Target, the transcriptional regulatory protein UhpA from Gammaproteobacteria: MIKVVLIDDHIIVRSGFAQLLSLEEDMVVMGEFGSAKETRQKLPHTKADVCIIDISMPDESGLELLKSIPSGIHCIMLSVNDSEIVVKKLWSKVQKAI

Starting design, a 94-residue minibinder: SKEKKRLLELQLRFARIGKKMGQRILEQAEKEGEEPDAEVIALALMIFAEGNPEELKEASEKFKKRVKKAKTPEEAFKEHDKYEEAIKEKIKEQ

Folding the sequences together gives this model.
Amino acid sequence: MIKVVLIDDHIIVRSGFAQLLSLEEDMVVMGEFGSAKETRQKLPHTKADVCIIDISMPDESGLELLKSIPSGIHCIMLSVNDSEIVVKKLWSKVQKAI
Amino acid sequence: SKEKKRLLELQLRFARIGKKMGQRILEQAEKEGEEPDAEVIALALMIFAEGNPEELKEASEKFKKRVKKAKTPEEAFKEHDKYEEAIKEKIKEQ
């Protein structure tokens, strides 16, 4: 069982990823954090194998947060460097296709 | 190393999750009789393609540049197949 934490300040994106990962029988979402501050506070108490980290967060870049993630946790970076309209279009299509 | 091989295997796994999502988007458009949006499919394929670990950085950047230029879903999936093969080659090198 791969234990995943989702780190993204967009509730719709986190919900979309949680639904997407729920299709994988060997994965479980252990936590969802909305900021770098929340992540630093809560991640050490989480037995995560993988963090999915969004680069674009309002308080701190996900790339900066990455530097402080314990080396035993594998980080998968997300980058959607497009307008909010394009991002919403993507997730609308993903939601419909799940 | 053992740690690096596991990270590469996870990267391949998540790349394949992104591909499944792109395939589902294509299938849903066809089911609805709509023209598939190659740009949206390319975005889906890029979600997990940031190239962490460092060994994948060059392959990831090539994939992202090429898939953004894809004019059809088929072109986008071909670029993704190349990206998967690049990850597999790095796994073999471990």

The site on UhpA is a hydrophobic surface that includes F17, L20, M27, V50, I52 and I76, bordered by H74 and the acidic pair E24 and D26. The binder covers it with helix 1, helix 2 and the loop that follows. Every structure and binding outcome here comes from computation, not measurement. Each round mutates the parent, the best design so far.

## Round 1: L7E, I17V

In binder helix 1, L7 rests on target H74, and I17 on target L20, E24 and M27. Together, L7E and I17V are predicted to help binding, and both are carried forward. V17 keeps the same partners, while E7 only grazes the histidine. Glutamate may suit this edge better than leucine, but neither mutation is tested alone.

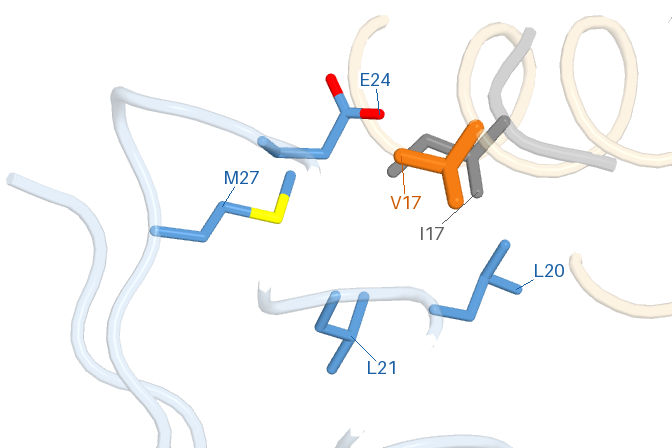
I17V beside target L20, E24 and M27, with the old side chain gray, the new one orange and target residues blue. Each close-up shows one of several predicted models, with close polar atoms joined by dashes; the description keeps to bonds found in a majority of the models.

## Round 2: E50Y

Binder loop residue E50 lies against target M77 and S79. With E50Y, the design is expected to bind about as tightly as the parent, which stays. The tyrosine also reaches target I55 and L63, so a wider footprint does not guarantee a gain.

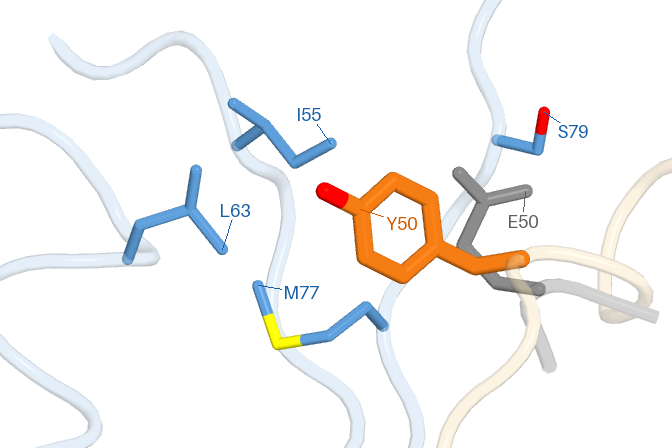
E50Y with target I55, L63, M77 and S79.

## Round 3: L10D, R13K, N52W

Binder L10 touches target I2, V50 and H74, R13 forms salt bridges with target E24 and D26, and N52 skims the strand around target C75. Once L10D, R13K and N52W are introduced, the modelled interaction weakens. D10 trades its packing for a hydrogen bond to target H74, K13 loses target E24, and W52 meets target L66 and M77. Putting a charge beside hydrophobic residues and losing a salt bridge are both plausible costs.

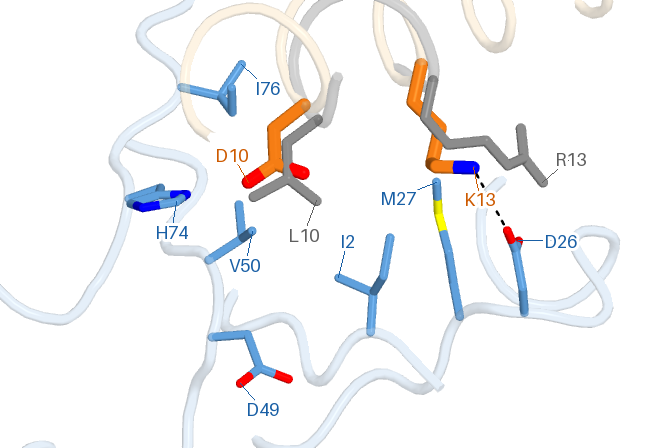
R13K and L10D near target I2, D26, M27, V50 and H74.

## Round 4: F14Y

Binder F14 sits among target M27, V50, I52 and I76. Computed against the parent, F14Y is strongly negative for binding. The ring keeps the same neighbours, so the likely penalty is burying a hydroxyl among side chains that offer it no good hydrogen bond.

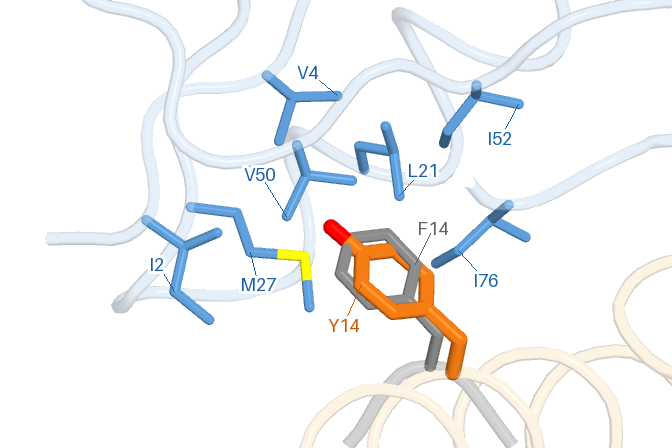
F14Y among target M27, V50, I52 and I76.

## Round 5: E50T

E50T revisits the binder glutamate beside target M77 and S79. It makes little predicted difference to binding and is not kept. Threonine touches target I76 instead, suggesting that this position tolerates quite different side chains.

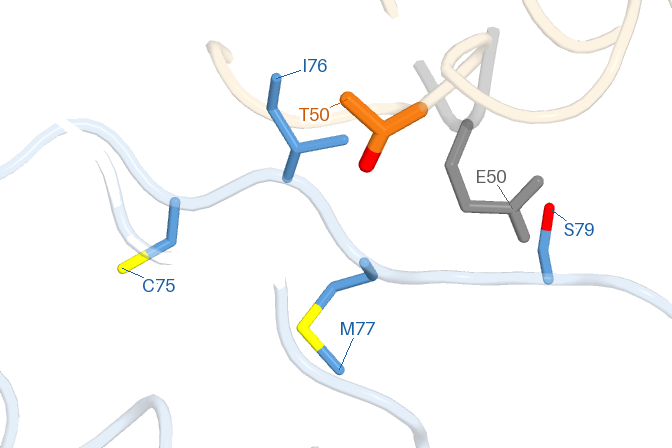
E50T with target I76, M77 and S79.

## Round 6: E7D, V40Y, L43K

Binder E7 grazes target H74, while in helix 2, V40 contacts target K89, L90 and K93, and L43 contacts target V86 and L90. With E7D, V40Y and L43K, predicted binding roughly matches the parent, which is retained. The binder shifts, with D7 against target H74, Y40 on target I85, and K43 in a salt bridge with target D82. New contacts may offset the lost ones.

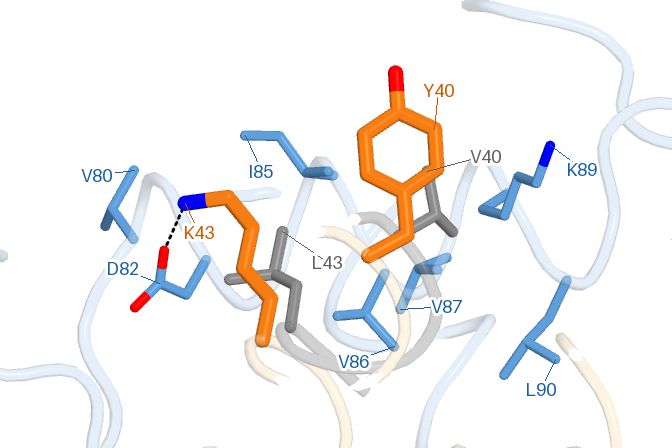
L43K and V40Y near target D82, I85, V86, K89 and L90.

## Round 7: R6E, Q11T, R13Y

Binder R6 pairs with target D49, Q11 hydrogen-bonds to target H74, and R13 pairs with target E24 and D26. Once R6E, Q11T and R13Y are made, the predicted interaction weakens sharply. E6 has no lasting partner, T11 only brushes the histidine, and Y13 lies on target I2 and D26. Stripping positive charge from a helix that faces acidic residues probably contributes.

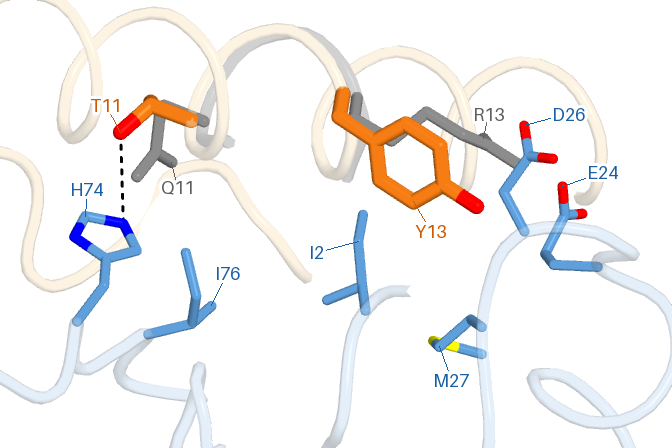
R13Y and Q11T with target I2, E24, D26 and H74.

## Round 8: F14H

F14H replaces the binder ring held by target M27, V50, I52 and I76. The computed outcome is negative for binding. Histidine no longer reaches target I52, and is probably too small and polar for this pocket.

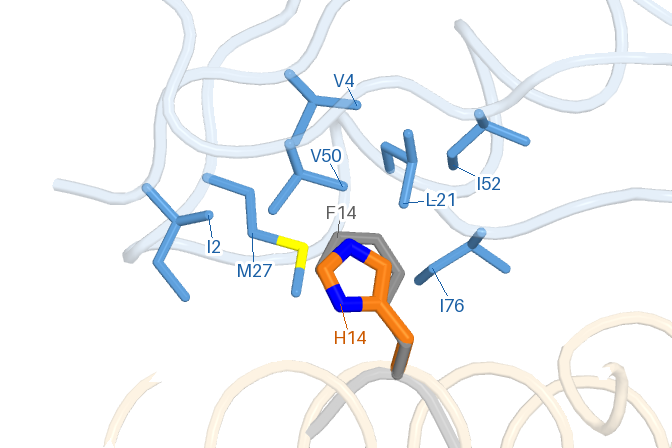
F14H among target M27, V50, I52 and I76.

## Round 9: P53Q

P53Q changes a binder loop proline that makes only glancing contact with target H74. It is predicted to help binding and joins the parent. Glutamine lies against that histidine and hydrogen-bonds to it, and binder Q11 now packs there too. These contacts may explain the gain, though removing proline could also let the loop settle differently.

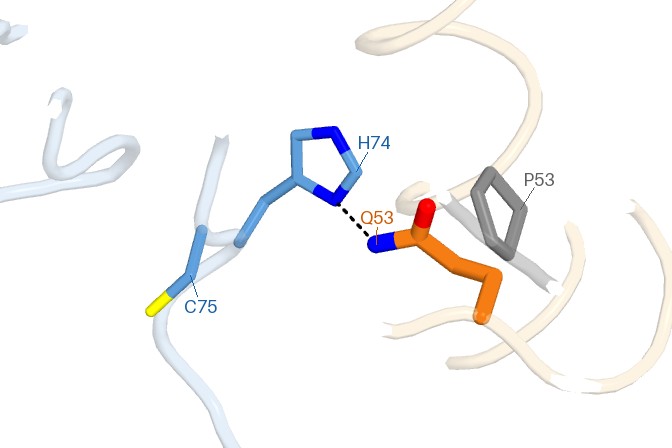
P53Q beside target H74 and C75.

## Round 10: K65E

Binder K65, in helix 3, has no persistent contact with the target. The K65E variant is expected to bind much like the parent and is not adopted. Glutamate also stays clear of the target, which fits the flat result.

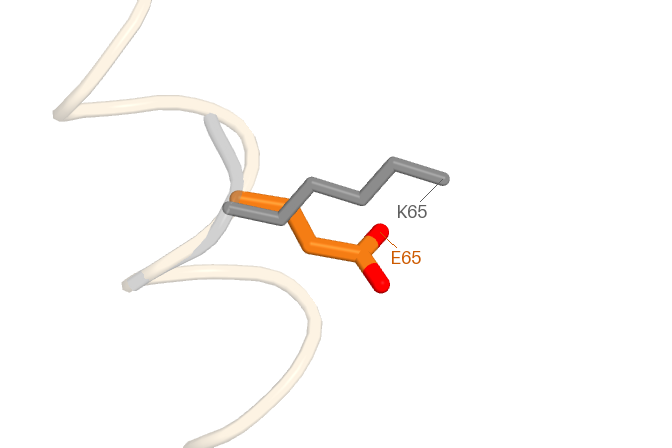
K65E, with no target residue near enough to draw.

## Round 11: E32R, K65E, K90L

Binder E32 touches target K93, while binder K65 and K90 lie off the interface. Once E32R, K65E and K90L are introduced, the modelled interaction strengthens, and all three are carried forward. E65 and L90 of the binder remain out of contact, and R32 sits near the like charge of target K89. Binder F14 gains target V4, but the contacts do not clearly explain the improvement.

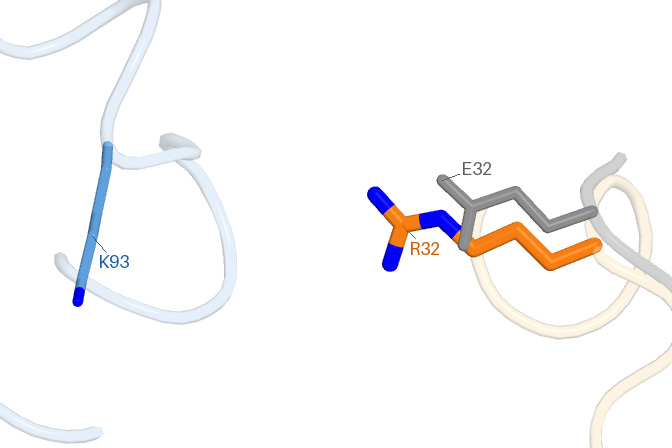
E32R with target K93.

## Round 12: R6Q, L43F, A44G

In this parent, binder R6 pairs with target D49, L43 touches target D82 and I85, and A44 touches target V86. Computed together, R6Q, L43F and A44G are strongly negative for binding. Q6 and G44 lose their partners, and F43 moves to target V87, L90, W91 and V94. The missing salt bridge, the bulkier ring and a helix loosened by glycine could each contribute.

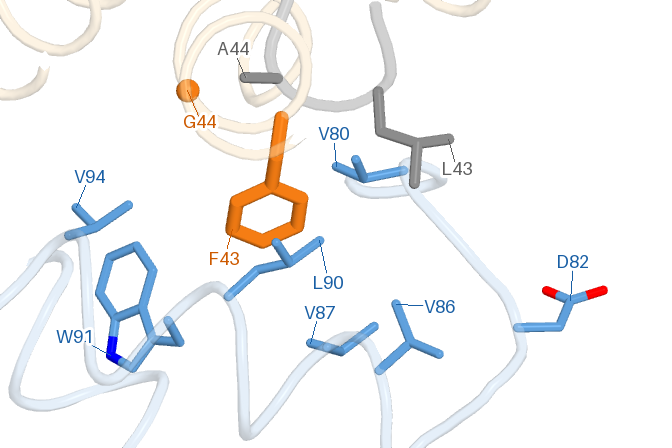
L43F and A44G near target D82, V86, V87, L90, W91 and V94.

## Round 13: Q11T, R13Y, G51Q

Binder Q11 bonds to target H74, R13 bridges target E24 and D26, and G51 lightly meets target H74, C75 and I76. Combining Q11T, R13Y and G51Q is predicted to hurt binding badly. The binder repositions, Y13 gives up the salt bridges, and Q51 finds no stable partner. T11 keeps the hydrogen bond this time, which points toward the lost arginine without isolating it.

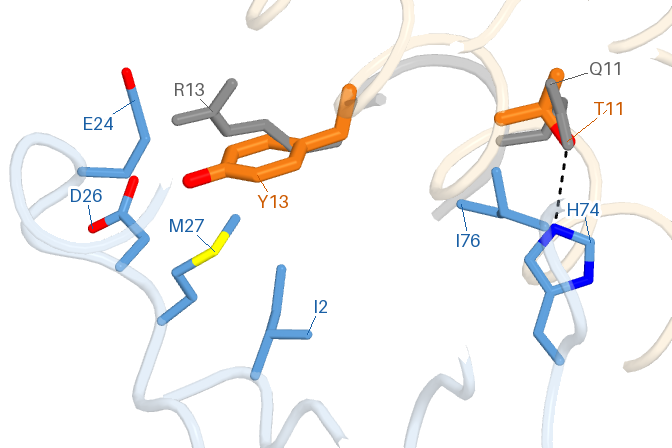
R13Y and Q11T with target E24, D26, M27 and H74.

## Round 14: F14L, E50N, N52K

Binder F14 contacts target V4, M27, V50, I52 and I76, while E50 and N52 pair backbone to backbone with target M77 and C75, respectively. With F14L, E50N and N52K, the design is expected to bind more loosely. Both backbone pairings survive, but L14 loses target V4 and I52, and K52 lacks the asparagine's extra bond to target C75. An underfilled pocket is a likely contributor.

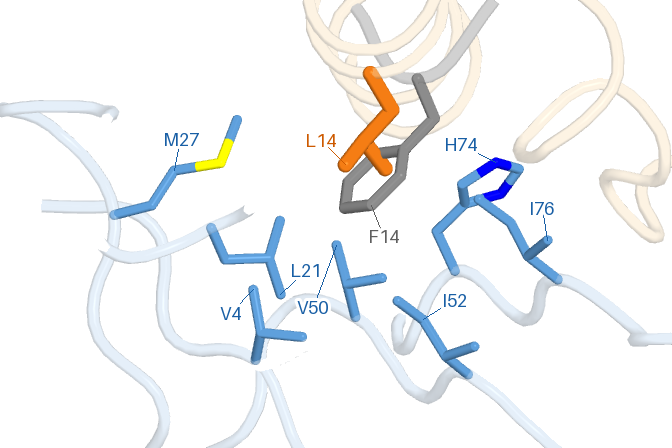
F14L among target V4, M27, V50, I52 and I76.

## Round 15: R13L, F14L, R24P

Binder R13 engages the target's acidic pair, F14 fills the pocket, and R24 leans on target L90. Once R13L, F14L and R24P are made, the predicted interaction weakens greatly. The binder shifts, L13 cannot form salt bridges, L14 retains only target M27 and I76, and P24 meets target A97. Proline may compound those losses by distorting helix 1.

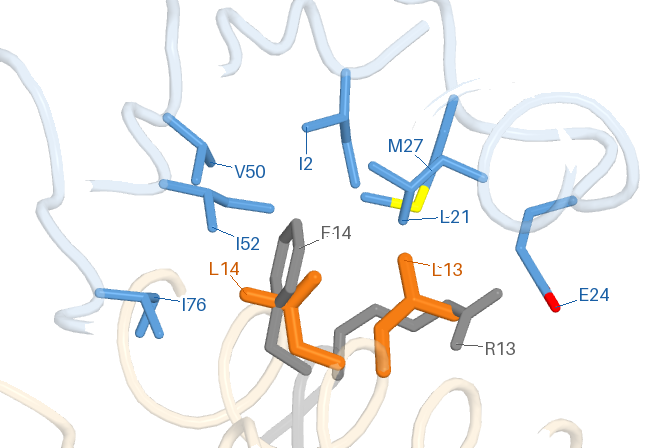
F14L and R13L near target I2, E24, M27, I52 and I76.

## Round 16: F48L

Binder loop residue F48 nestles against target F17, I52, I76 and L78. Computed against the parent, F48L is negative for binding. Leucine keeps target F17 and I52 but misses the others, suggesting that the larger ring is needed to span this patch.

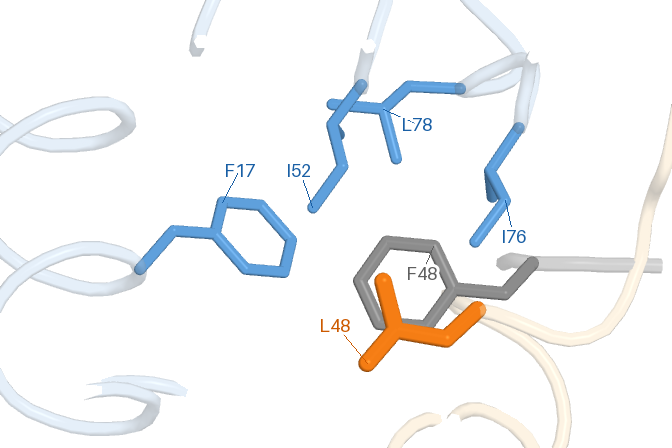
F48L with target F17, I52, I76 and L78.

## Round 17: Q28E, L43F, K92E

Binder Q28 hydrogen-bonds to the backbone of target L90, L43 touches target D82 and I85, and K92 is off the interface. Together, Q28E, L43F and K92E are predicted to hurt binding. E28 moves to target K96 and A97, F43 touches target D82 and L90, and E92 remains uninvolved. Glutamate cannot donate a hydrogen bond as glutamine does, which may account for part of the loss.

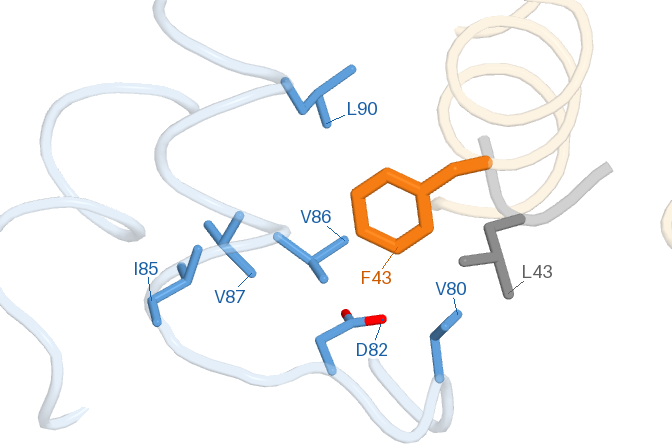
L43F near target D82, I85 and L90.

## The resulting design

The overall best design comes from round 11: SKEKKRELELQLRFARVGKKMGQRILEQAEKRGEEPDAEVIALALMIFAEGNQEELKEASEKFKERVKKAKTPEEAFKEHDKYEEAIKELIKEQ

It carries L7E, I17V, E32R, P53Q, K65E and K90L. It is predicted to bind far better than the start, and its interface is modelled with confidence.

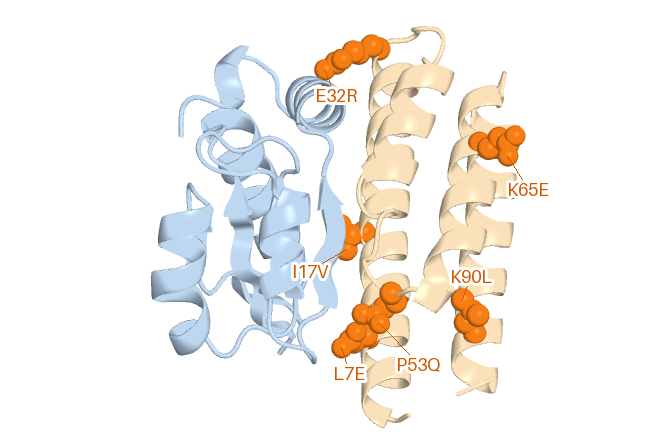
The final complex, with the target pale blue, the binder pale orange and side chains that differ from the start as orange spheres.

The predictions most clearly favor phenylalanine at binder positions 14 and 48, covering the hydrophobic surface around target I52 and I76. Binder L10 and V17 extend that packing. At the rim, they favor R13 facing target E24 and D26, and R6 facing target D49, though these arginines were only changed alongside other residues. Glutamine at binder position 53 is favored over proline, joining Q11 in hydrogen bonding to target H74. Binder position 50, which pairs through its backbone, tolerates varied side chains.

The predictions argue against polar or smaller replacements for binder F14, and against shrinking F48. With less certainty, because the mutations came in groups, they also disfavor removing the binder's rim arginines, placing an acid at position 10 or phenylalanine at 43, and putting proline or glycine into the contact helices.